Biochemist: The target is a dinitrogenase iron-molybdenum cofactor biosynthesis domain-containing protein from Eubacteriales.

Target sequence: MLYKIAVASSDGKVINQHFGRTETFYISEVNDNRSYHLLEERRIRAICMGGEHDASALNTIADKLADCKYVLVSQIGPGAEYVLNQKGVTVLVIRDYFDNAIQKLMEYDEKVNFIY

Starting minibinder: NIDLSNLQLKQIANHVFMNADKAKSIDDLGKMLADIARDQLSDEEVLGMSESSIDNLFDIISKLLPEYSEEEMEEMKEAFKKHLEKVREELRQ

Predicted complex (target, then binder):
Amino acid sequence: MLYKIAVASSDGKVINQHFGRTETFYISEVNDNRSYHLLEERRIRAICMGGEHDASALNTIADKLADCKYVLVSQIGPGAEYVLNQKGVTVLVIRDYFDNAIQKLMEYDEKVNFIY
Amino acid sequence: NIDLSNLQLKQIANHVFMNADKAKSIDDLGKMLADIARDQLSDEEVLGMSESSIDNLFDIISKLLPEYSEEEMEEMKEAFKKHLEKVREELRQ
């Protein structure tokens, strides 16, 4: 089953960005053969200067990621995670290289489909 | 006693699953779980987390990490309770 993932990264190599501070998400498609490929770099401009986000800004960002089954970040606050979950997006927290993290994500996705 | 929601339990379990290979021991996994709970939950939820919530958490974890035996899962649960109590003591000051 094909699905999209969004990865918060500053360099396209390591998952190293807090959800609320990243301006770029790397969007990949995961394939049935345990491979993935980059689709696009999705830029999300910060709406609130000084690092603050209101609820409207958070919902707007979450809507722009709602086509993804998973979001991979190095950090996220409970409020932002809740909003993403309400839009059907599962958040996984990890700091690692893309390949290792996405391999673990594939294991997770297979297990949850089997369990549920 | 505070019962955590199924979503909260799944979130904690997911975060430990993604990072389990970084743990050095069963005790370290228990510590990792306690640290995740501290980061994900309010102080009140950490302080009041019910035994049934802990049991339910470990039901989910056992399904995500089937390579651990029932004995190892029990050891992990006891390590989690031990490290959680250290977090609780810090919060009570």

Structural biologist: Every structure and change in binding I describe is predicted, not measured.

Biochemist: The first step is M18R+D21W, in the binder's helix 1. M18 rests against target L92, I94 and K104, and D21 forms a salt bridge with that lysine. Would swapping in this variant improve our hit?

Structural biologist: No, it is a large predicted setback. The binder cannot be placed reliably. Charge in a greasy patch or bulk at 21 could be responsible; the pair doesn't separate them.

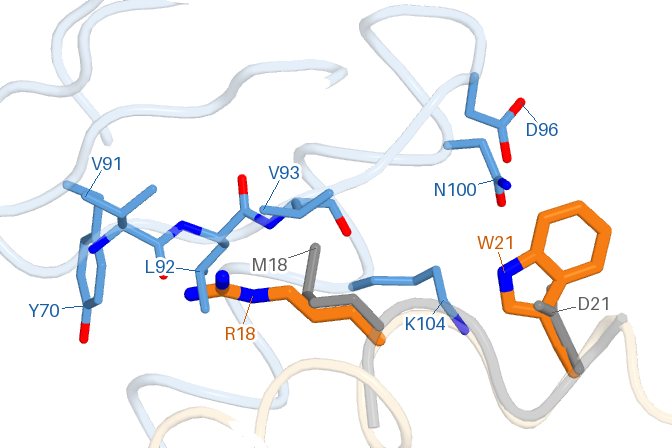
M18R+D21W overlaid on the starting pose near target L92, V93 and K104, with old side chains gray, new ones orange and target residues blue. Here and below, any dashes link polar atoms that lie close in one sampled model; the text follows the consensus of the predictions, so the two can differ.

Biochemist: In helix 4, L64 makes a backbone hydrogen bond to target K111. Does L64A show enhanced affinity over the starting design?

Structural biologist: No, predicted affinity is greatly diminished, with no dependable binding arrangement. Alanine has the same backbone, so the leucine side chain probably matters, perhaps by positioning the helix.

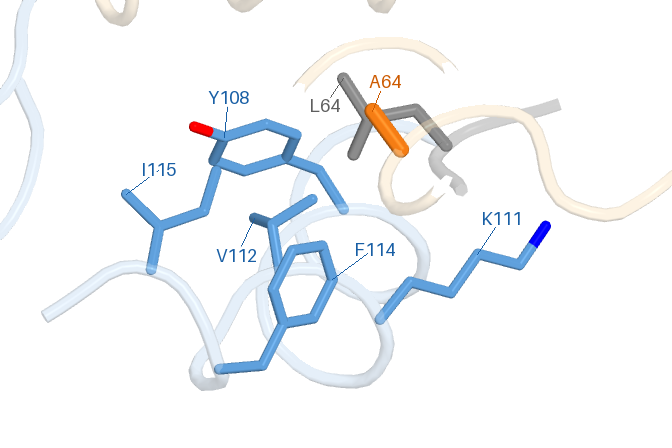
L64A beside target Y108, K111 and I115.

Biochemist: True or false: D21G, removing the salt-bridge partner of target K104, would boost affinity.

Structural biologist: False; computed affinity stays about level. Glycine makes no lasting contact, while binder F17 picks up target K104 and binder L64 reaches target I115. The bridge looks dispensable, but we keep the starting design.

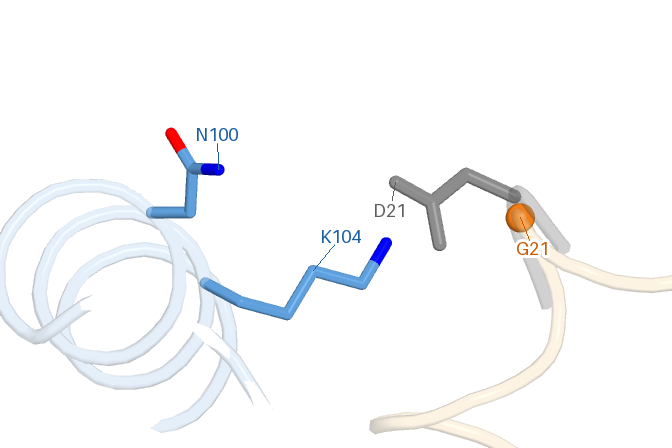
D21G near target N100 and K104.

Biochemist: H15, in helix 1, lies against target V93. Will the target be bound less tightly after H15R?

Structural biologist: No, more tightly in the prediction, making this the current lead. Arginine keeps the V93 contact. Target Y116 gains a hydrogen bond from binder N14 and packing from binder I60, and binder L64 meets target I115. The benefit may come from subtly different seating.

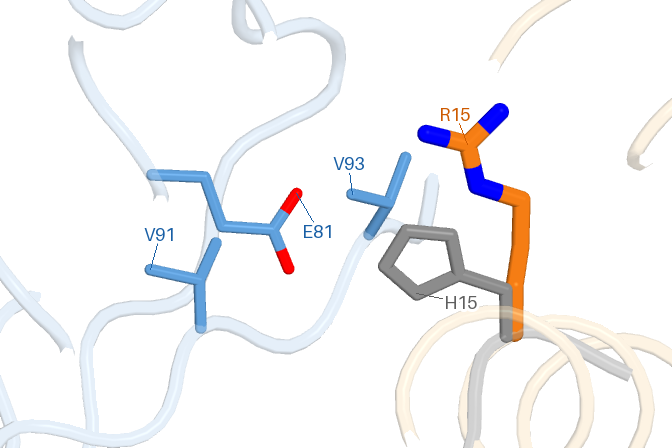
H15R with target E81, V91 and V93.

Biochemist: D21 still pairs with target K104. Would trading the current lead for its D21F variant improve our hit?

Structural biologist: No, expect a large setback. The ring leans on K104 without the charge pairing. Binder Q11 gains a hydrogen bond to target N85, but those from binder N14 to target Y116 and binder M18 to target K104 disappear. Since glycine is tolerated, bulk seems the likelier problem.

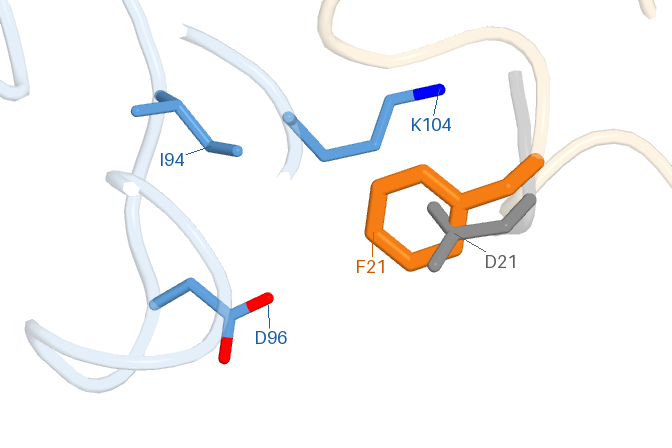
D21F among target I94, D96 and K104.

Biochemist: In helix 1, K10 contacts target Y116, and N19 hydrogen-bonds to the backbone of target V93. Does K10V+N19F enhance affinity?

Structural biologist: No, modelled affinity is sharply diminished, and no convincing complex emerges. Phenylalanine cannot supply asparagine's hydrogen bond, and valine has less reach than lysine, so either could be at fault.

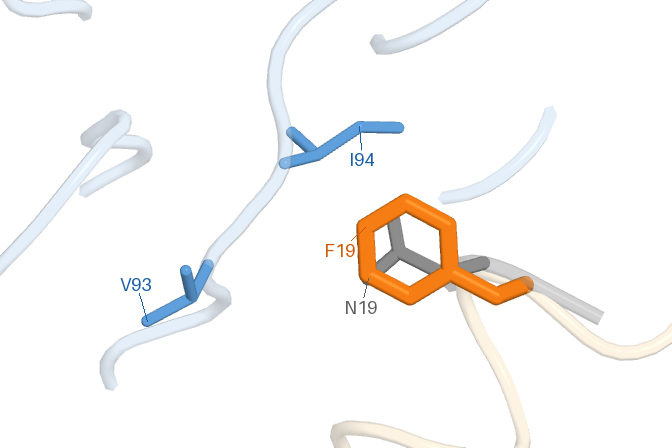
N19F beside target V93 and I94.

Biochemist: R15 sits against target V93, while I61 in helix 4 has no stable target contact. True or false: R15H+I61L would boost affinity.

Structural biologist: False; predicted affinity goes down. Histidine still meets V93, L61 stays off the interface, and binder L7 gains target Y82. However, binder N14 and I60 both lose target Y116. Undoing H15R plausibly explains this, though I61L may contribute.

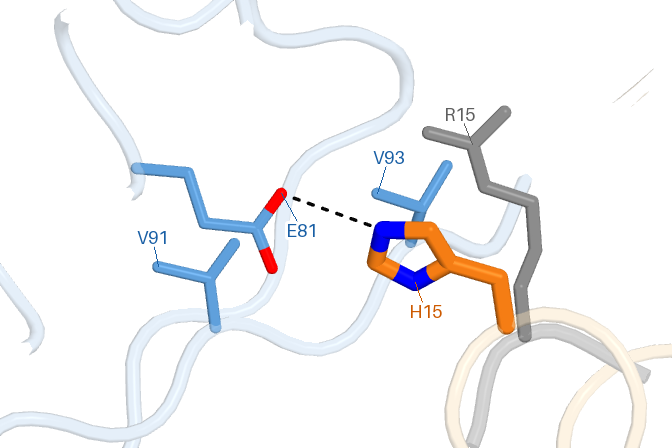
R15H with target E81, V91 and V93.

Biochemist: P66, in a binder loop, only grazes target K111. Will the target be bound less tightly after P66S?

Structural biologist: No, tighter binding is predicted, and this becomes the current lead. Serine hydrogen-bonds to K111, and binder R15 forms a salt bridge with target E81. These apparently outweigh losing binder N14's bond to target Y116, along with the M18 backbone bond and D21 salt bridge to target K104.

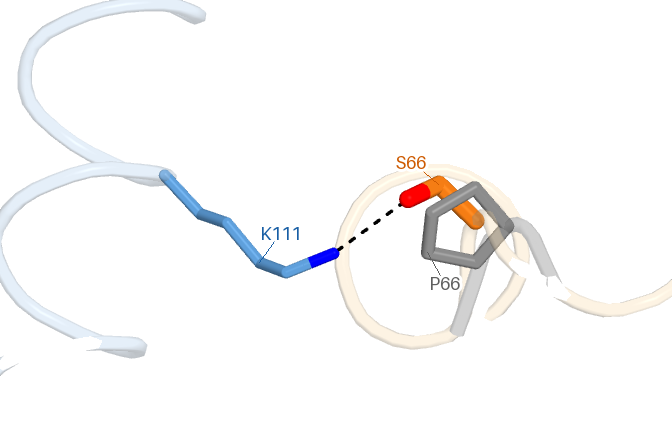
P66S next to target K111.

Biochemist: N14, in helix 1, nestles against target L92 and Y108 and hydrogen-bonds to that tyrosine. Would switching to N14T improve our hit?

Structural biologist: No, it is a predicted setback. Threonine keeps both interactions with Y108 but loses L92, and binder R15's bridge to target E81 goes. The shorter, branched side chain seems to fit less well.

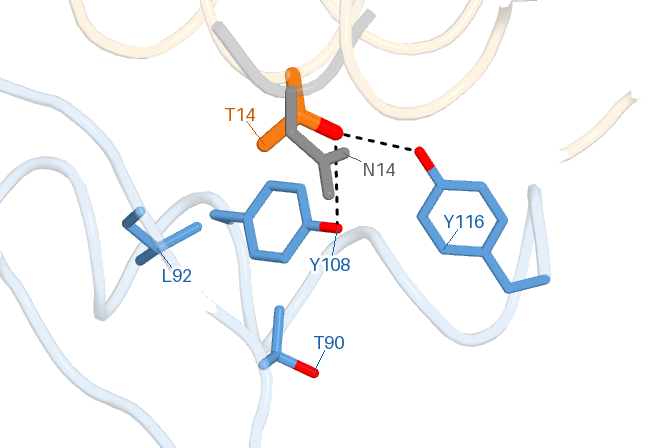
N14T among target L92, Y108 and Y116.

Biochemist: At that same asparagine, does N14V show enhanced affinity over the current lead?

Structural biologist: No, computed affinity is greatly diminished. Valine touches target L92 and Y108, but its side chain cannot hydrogen-bond, and the bridge to target E81 goes again. Threonine's milder loss suggests the bond to Y108 is especially valuable here.

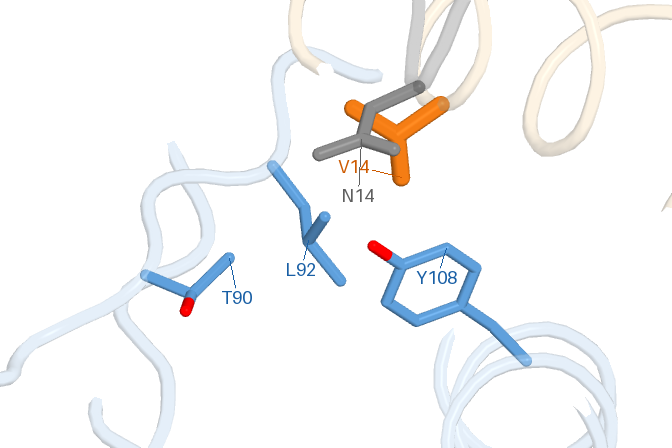
N14V among target T90, L92 and Y108.

Biochemist: In helix 1, L7 brushes target Y82 and N85, while Q11 contacts and hydrogen-bonds to target E81. True or false: L7E+Q11R would boost affinity.

Structural biologist: True, predicted affinity goes up, and both mutations join the current lead. E7 just skims N85, R11 lies against E81, and binder N14 and I60 regain target Y116. A positive charge near E81 may help, but neither mutation can be credited alone.

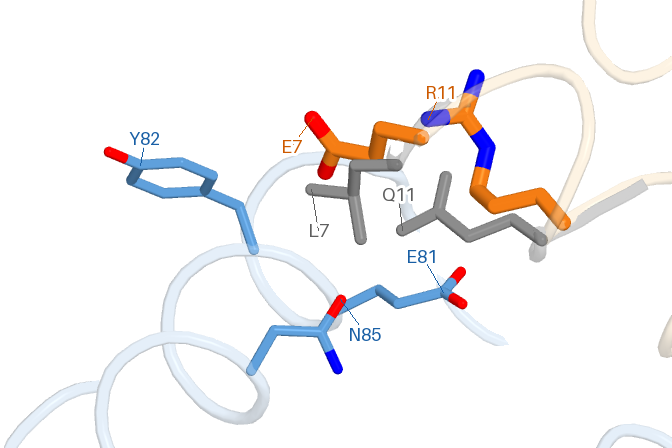
L7E+Q11R facing target E81, Y82 and N85.

Biochemist: K10 rests on target Y116. Will the target be bound less tightly after K10F?

Structural biologist: No, about equally tightly by prediction, so the current lead stays. The ring makes only glancing contact with target Y108. Binder N14 loses its hydrogen bonds to both tyrosines, and binder I60 leaves Y116. The contacts don't explain why this costs so little.

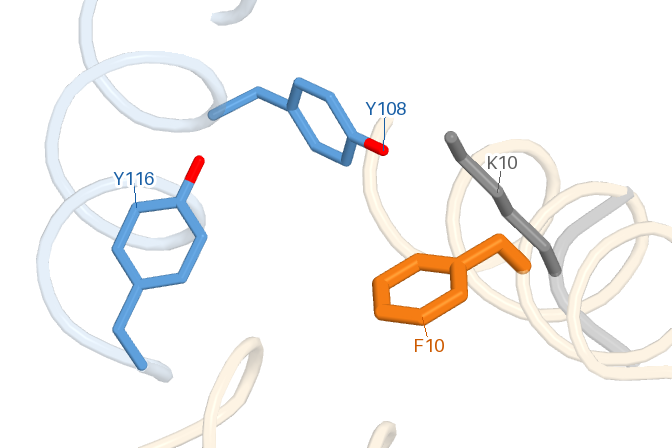
K10F near target Y108 and Y116.

Biochemist: M18 now nestles among target L92, I94, K104 and L105. Would adopting M18Q improve our hit?

Structural biologist: No, the predicted setback is large, and the binder's placement becomes uncertain. Glutamine is similar in size but polar, which suggests this patch needs a hydrophobic partner.

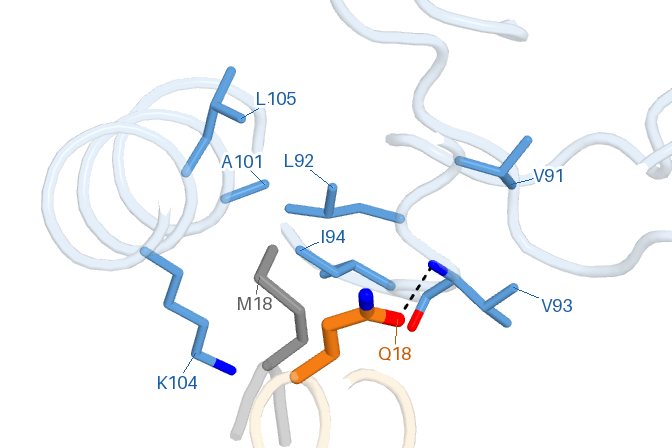
M18Q amid target L92, I94, K104 and L105.

Biochemist: Back at the lysine against target Y116, does K10H show enhanced affinity?

Structural biologist: No, it is expected to be diminished. Histidine touches Y116 and hydrogen-bonds to it, but binder N14 and I60 lose the same interactions as with K10F. Those losses alone therefore can't explain why histidine fares worse.

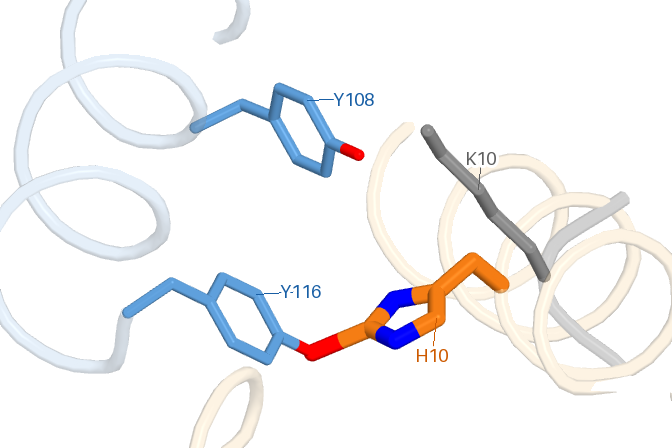
K10H near target Y108 and Y116.

Biochemist: K22, in helix 1, hydrogen-bonds to the backbone of target R95 and forms a salt bridge with target D96. True or false: K22T would boost affinity.

Structural biologist: False; modelled affinity goes down steeply. Threonine holds no persistent contact, probably because it lacks the length and charge to engage that target loop.

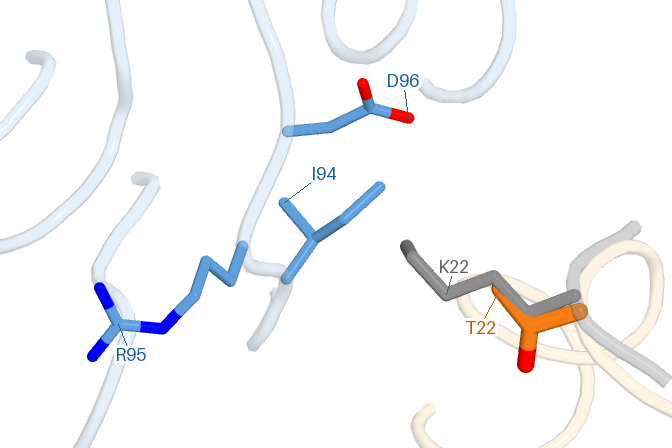
K22T opposite target I94, R95 and D96.

Biochemist: L65, in the binder loop, has only marginal contact with target K111. Will the target be bound less tightly after L65A?

Structural biologist: Yes, far less tightly in the prediction. Alanine still grazes K111, but binder S66 loses its hydrogen bond to it. The leucine may hold the loop in shape.

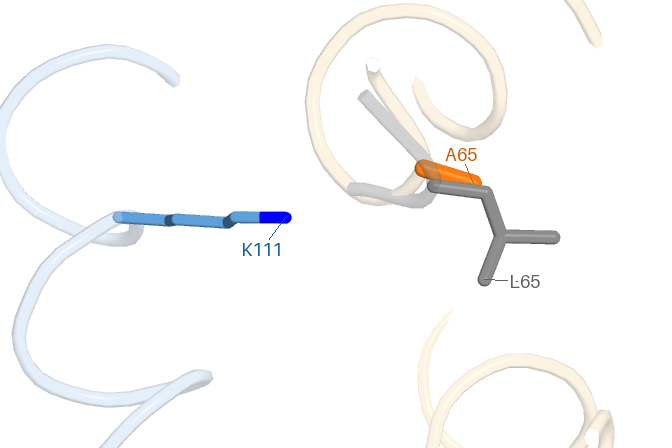
L65A beside target K111.

Biochemist: Which design comes out best overall?

Structural biologist: The one carrying L7E+Q11R+H15R+P66S, predicted to bind far better than the start, with a confidently modelled interface.

Final sequence: NIDLSNEQLKRIANRVFMNADKAKSIDDLGKMLADIARDQLSDEEVLGMSESSIDNLFDIISKLLSEYSEEEMEEMKEAFKKHLEKVREELRQ

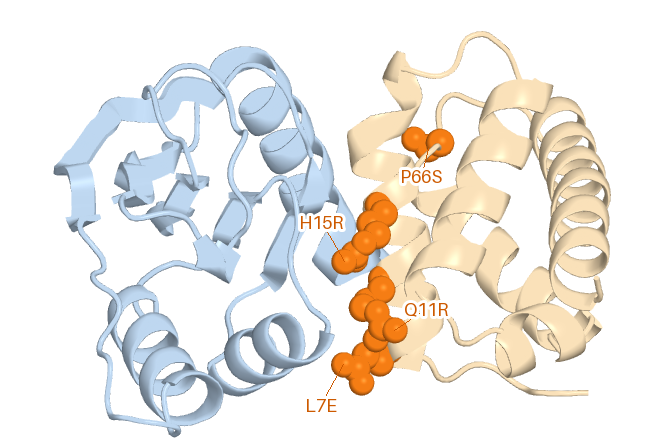
The final complex, with the target pale blue, the binder pale orange and the mutated side chains as orange spheres.

Biochemist: So what does this target want from a binder?

Structural biologist: The predictions favor a helix with a hydrophobic center and polar anchors on either side. Binder M18 covers target L92, I94 and L105, while binder F17 lies along target K104, E107 and Y108. Asparagine suits binder position 14, combining packing with hydrogen bonds to target Y108 and Y116. Binder N19 bonds to the backbone of target V93, though its contribution is never isolated.

They also favor long, positive side chains facing the target's acids: arginine at 15, and possibly 11, toward E81, and lysine at 22 toward D96. Around target K111 and I115, they favor binder leucines at 64 and 65 and a hydrogen-bonding serine at 66.

Binder position 10 accepts lysine or phenylalanine better than histidine, and position 21 can do without its salt bridge. The predictions argue against a polar residue at 18, a bulky aromatic at 21, threonine or valine at 14, a short neutral residue at 22, and trimming either leucine, even the one that scarcely reaches the target.